Student: The target is a DUF1444 family protein from Pseudomonadota, and the site spans strands, loops and parts of helices. The binder is a 69-residue minibinder.

Target sequence: MNTPDRDFCFRAIAYVKATLPIDDAPAMTLDLANSPVMKKVAPSLAAAYIVDTGNSFTYIQHRHLSAAGITSEELHSKAIYNLAAMAQTKVKVQPYGNIYAVLMGGNFEASLVLFDGFWVQSCAHLAPNGFIAALPARDILAFTDAANAQGIEELHQLCARVGSTNDHPLTTQLYSYVSGVWQPYG

Starting binder: MKPYRSKKRGNGALDFPFKDGRWQLVKPADPDDREEIDPRNLTDRRSTRTPRQLDRRLRKAFGLPDPDD

How is each variant judged?

Tutor: Against the template, the best design so far. Structures and outcomes alike are computed predictions, with nothing measured in a lab.

Student: What does the binder substitution R40Q do?

Tutor: Predicted affinity stays about level. This loop residue hydrogen-bonds to target R63 through its backbone, which glutamine does just as arginine does. The starting design remains the template.

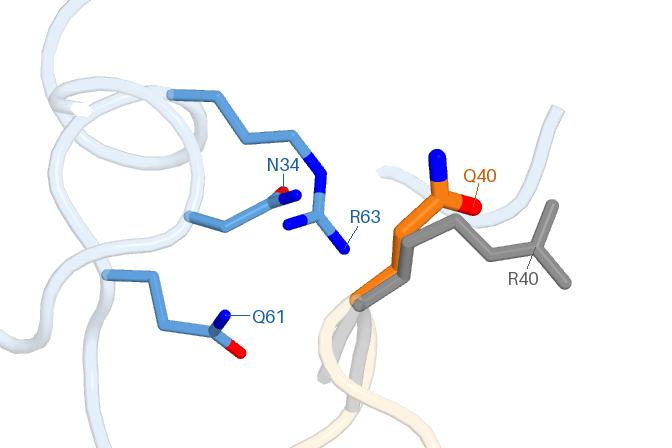
R40Q near target N34, Q61 and R63, with the old side chain gray, the new one orange and target residues blue. Each close-up shows one of several predicted models, with close polar atoms joined by dashes; the text counts only contacts that most of the models share.

Student: And R49Y?

Tutor: The predicted effect is neutral, so R49 stays. The loop arginine forms salt bridges with target D139 and D167, whereas tyrosine hydrogen-bonds to D167 and rests against it. Those contacts, with new packing by binder F16 and V26, may offset the lost charge pairing.

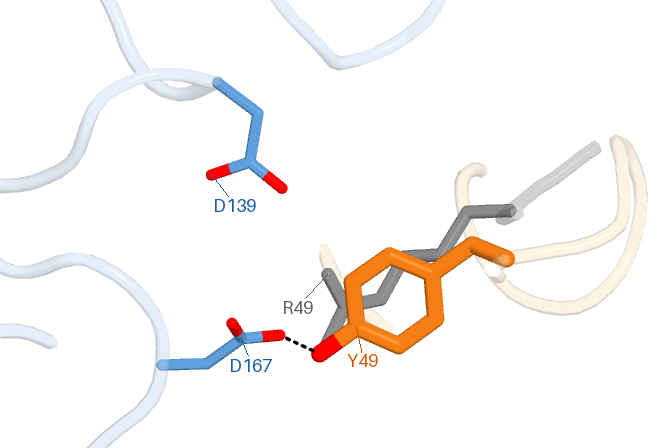
R49Y beside target D139 and D167.

Student: What about N11D together with L58I?

Tutor: Predicted affinity rises, and this variant becomes the template. In a binder loop, N11 lies against target P169, while D11 meets D167 and H168 and hydrogen-bonds to the H168 backbone. In the binder helix, residue 58 moves from target Y96 and A101 to L103. The new bond or the nonpolar repacking might outweigh placing D11 near the like-charged D167, but neither substitution can be credited alone.

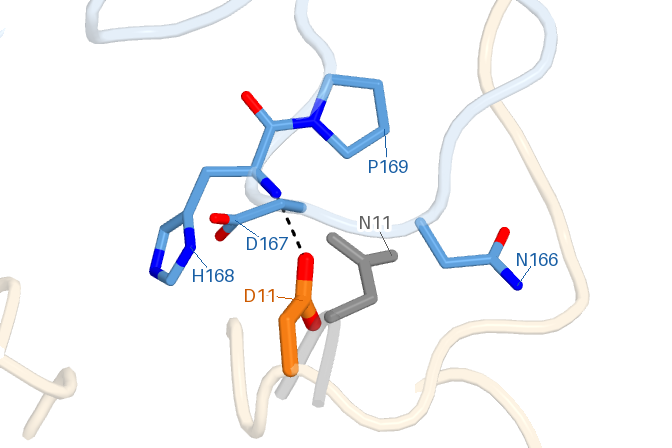
N11D with target N166, D167, H168 and P169.

Student: How does R45Q fare?

Tutor: The modelled interaction is about as strong as before, and the template keeps arginine. Either residue bonds to target R138 through the loop's backbone, so the side chain seems to matter little.

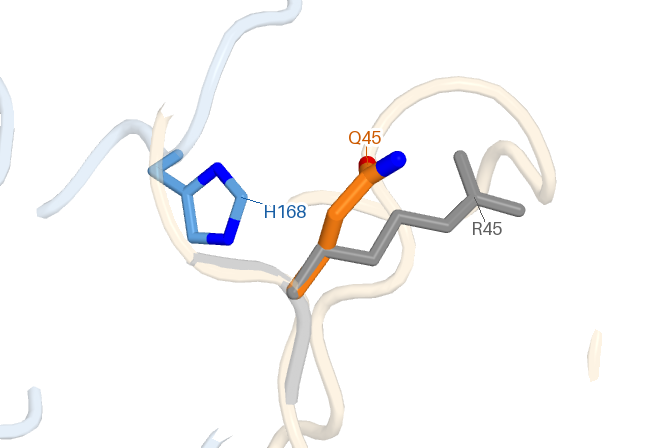
R45Q near target H168.

Student: What happens with R22Q?

Tutor: Predicted affinity hardly moves, so R22 stays. On its strand, arginine leans on target T29 and hydrogen-bonds to the L30 backbone, while glutamine only grazes T29. Binder Q24 also loses its bond to T29, which suggests these contacts are dispensable.

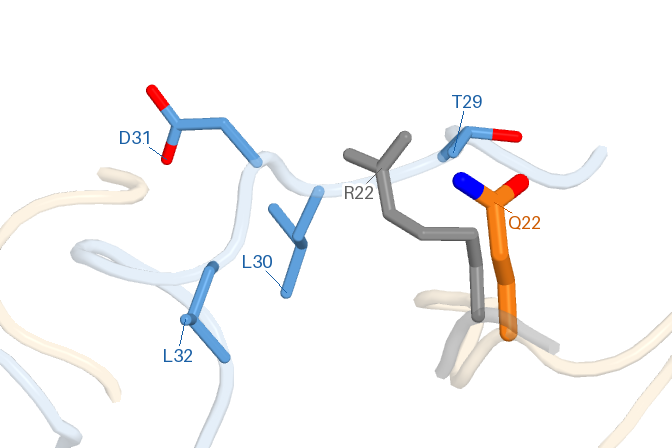
R22Q alongside target T29, L30, D31 and L32.

Student: Suppose K8R and R45N come together?

Tutor: Their predicted effect is neutral, and neither is kept. Loop residue K8 merely brushes target N166, and arginine there finds no lasting partner. N45 preserves the backbone bond to target R138, as glutamine does.

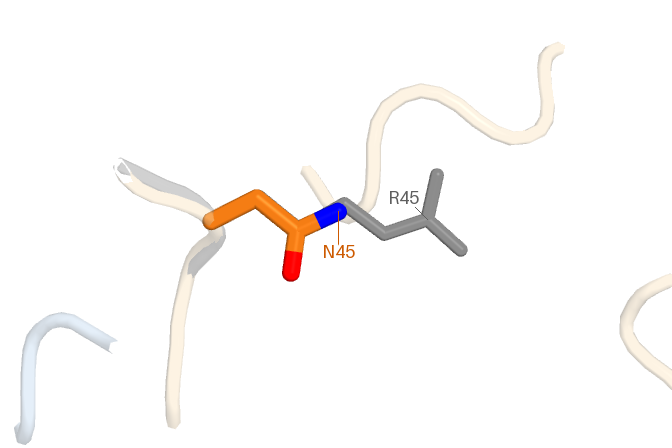
R45N, with no target residue close enough to draw.

Student: What does P17V do?

Tutor: The modelled interaction gets stronger, and V17 joins the template. The strand proline sits against target P21, yet valine only skims A27, so its own contacts don't explain the gain. Elsewhere, binder F16 gains target K17, R22 trades T29 for D31, and the W23 backbone bonds to S35, though some other contacts go. Valine suits strands and has the backbone NH that proline lacks, so it may help this region settle.

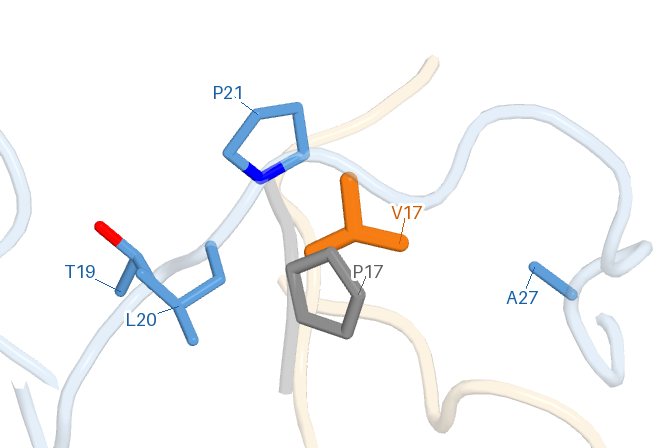
P17V among target T19, L20, P21 and A27.

Student: And M1E, at the binder's N-terminus?

Tutor: Predicted affinity is essentially unchanged, and M1 remains. Methionine has no stable contact here, and glutamate scarcely reaches target Q173, so the added charge apparently finds little to pair with.

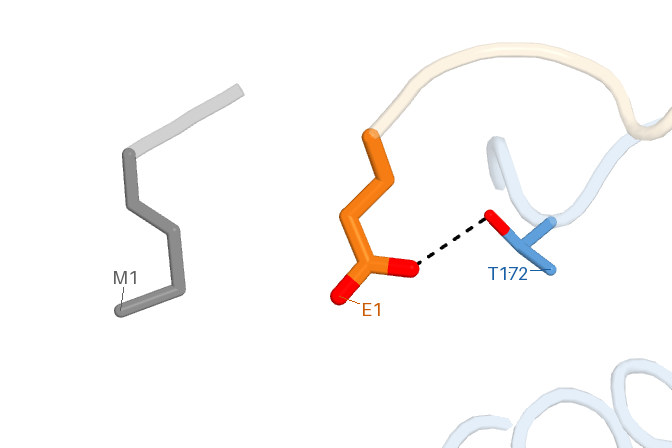
M1E near target T172, with the old binder laid onto the new pose.

Student: What comes of D44N with F62L?

Tutor: Predicted affinity holds steady, and the template stands. In the loop, N44 keeps aspartate's hydrogen bonds to target Y15, H168 and the F57 backbone, but loses its packing against F57 and Y59. In the helix, F62 nestles among target Y96, I99, A101, A142 and L158. The smaller leucine gives up A101 and A142, adding E154 and a backbone bond to Q157. A new salt bridge from binder D15 to target K17 may help balance the losses.

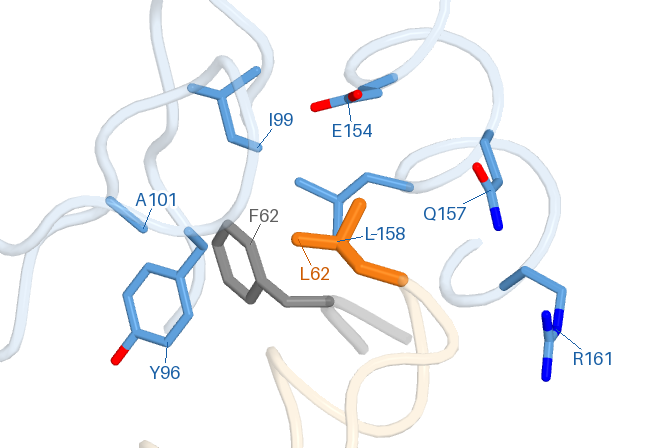
F62L amid target Y96, I99, A101, E154, Q157, L158 and R161.

Student: How about R5P?

Tutor: There is no clear predicted effect, so R5 stays. This strand arginine hardly meets target L20, and proline makes no persistent contact, so there is probably little interface to lose.

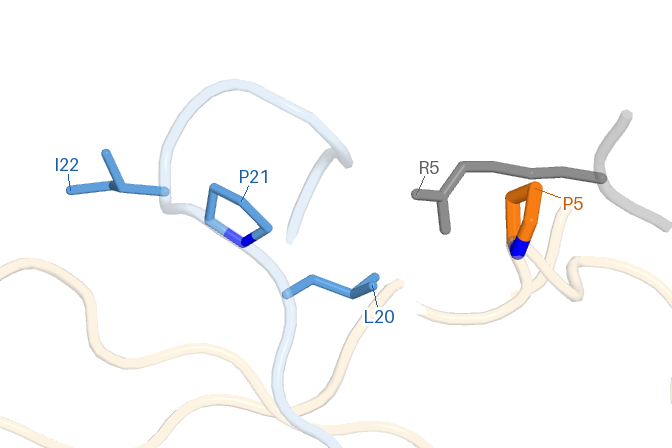
R5P near target L20, P21 and I22.

Student: What about V26Y plus P39S?

Tutor: The modelled interaction keeps roughly its strength, and neither is adopted. On the strand, valine lightly touches target A25, P26 and A27, while the larger tyrosine lies against L20 and P26. Loop residue 39 keeps its backbone bond to target Q61. Binder Q24 loses its bond to the target L30 backbone, possibly cancelling the added packing.

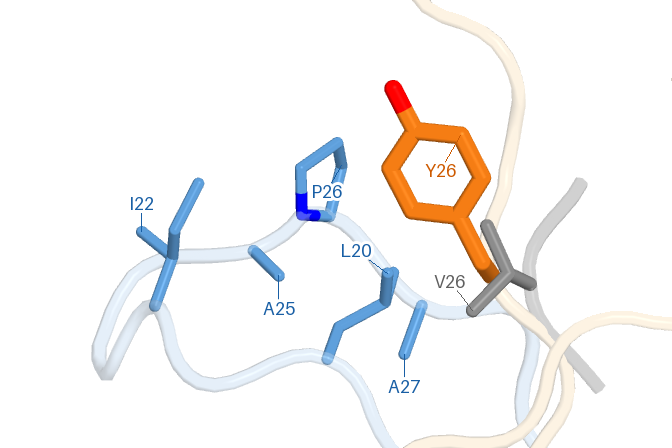
V26Y with target L20, I22, A25, P26 and A27.

Student: And V26I paired with K27T?

Tutor: Predicted affinity is similar, leaving the template as it is. Isoleucine, like valine, only grazes the target. In the adjoining loop, threonine keeps the backbone pairing with target P26, but exchanges lysine's packing along P26, A27 and M28 for hydrogen bonds to the P26 and M28 backbones. That looks like an even trade.

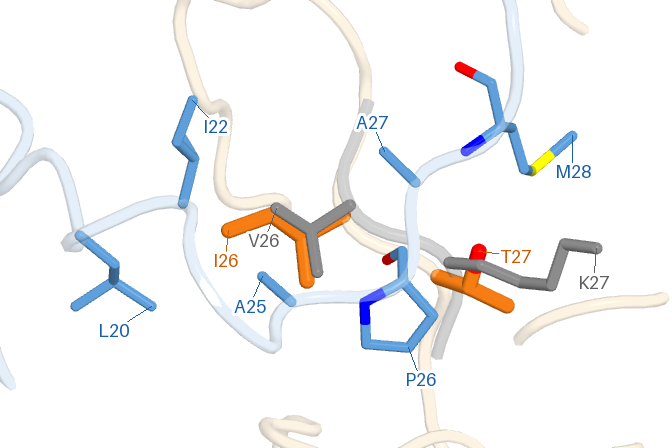
V26I and K27T beside target L20, I22 and A25 through M28.

Student: What does F62A do?

Tutor: The predicted effect is neutral, and F62 is retained. Alanine loses the ring's contacts with the nonpolar patch around target I99 and L158, and makes a backbone bond to R161. New packing by binder K19, S47 and L54 may compensate. Taken with the leucine variant, this suggests the ring is not essential.

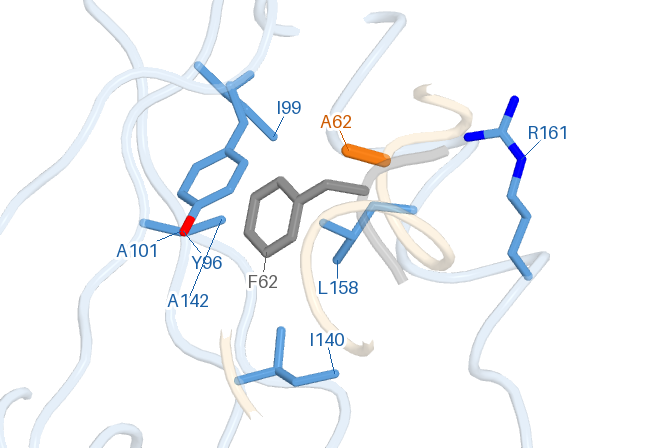
F62A facing target Y96, I99, A101, I140, A142, L158 and R161.

Student: How does L42I turn out?

Tutor: Predicted affinity barely shifts, so L42 stays. Both isomers let this loop press against target Y59 and Q61 and bond to them through its backbone. Isoleucine loses target P36, but the preserved contacts appear sufficient.

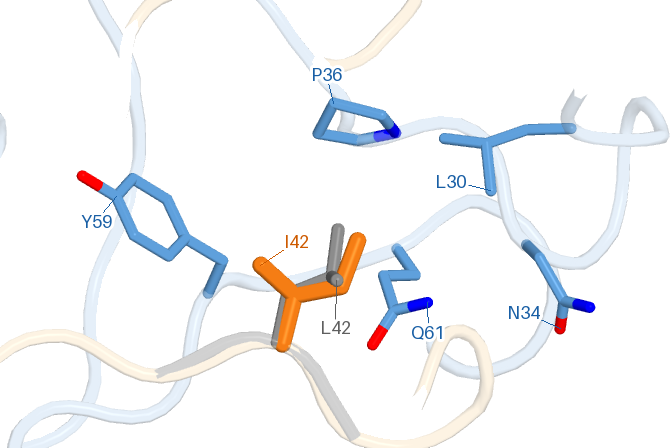
L42I among target L30, N34, P36, Y59 and Q61.

Student: And P3V?

Tutor: Predicted affinity is higher, making this the template. The loop proline has no settled target contact, whereas valine sits against target M28, a good nonpolar match. Binder Y4 also gains M28, while binder M1 reaches target T29 and binder K19 meets target I22. Removing proline may let the N-terminal segment lie closer.

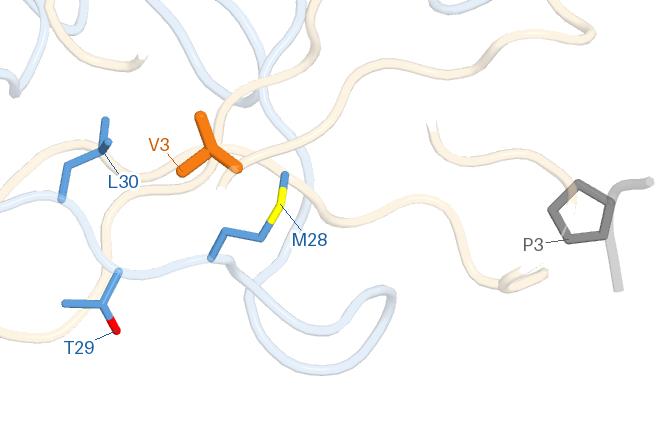
P3V by target M28, T29 and L30, with the old binder laid onto the new pose.

Student: Which design is best overall?

Tutor: The one carrying P3V, N11D, P17V and L58I. Its predicted affinity is far higher than the starting design's, and its interface is modelled with confidence.

Final binder: MKVYRSKKRGDGALDFVFKDGRWQLVKPADPDDREEIDPRNLTDRRSTRTPRQLDRRIRKAFGLPDPDD

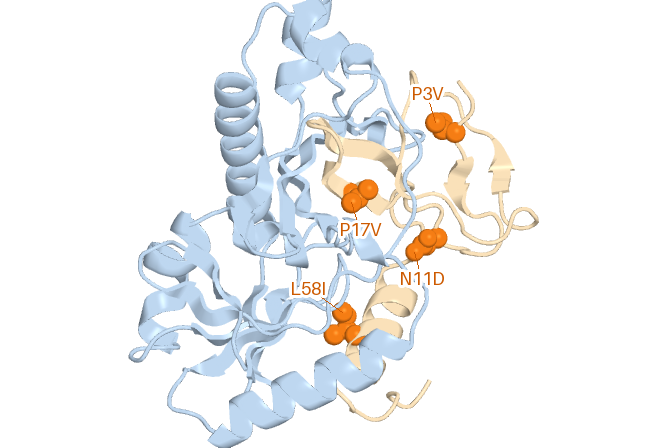
The final complex, with the target pale blue, the binder pale orange and side chains that differ from the start as orange spheres.

Student: So what does this target want from a binder?

Tutor: The predictions favor valine over proline at binder positions 3 and 17, which in the final model meet the nonpolar target residues M28 and I22. They also favor D11 and I58 as a pair, beside target H168 and L103.

Much of the modelled interface is inherited. The aromatic binder residues F16 and W23 cover target P36 and M38, and binder L25 pairs with the target M28 backbone. Binder R46 and R57 supply positive charge to target D52 and D139. No variant tests those positions. Binder position 42 accepts leucine or isoleucine against target Y59, and position 44 bonds to target Y15 and H168 as aspartate or asparagine.

The predictions argue against expecting gains from swaps where the binder's backbone makes the contact, as at 39, 40 and 45. They also give little reason to chase bulk alone: the variants with tyrosine at 26 and alanine at 62 both leave predicted affinity about the same.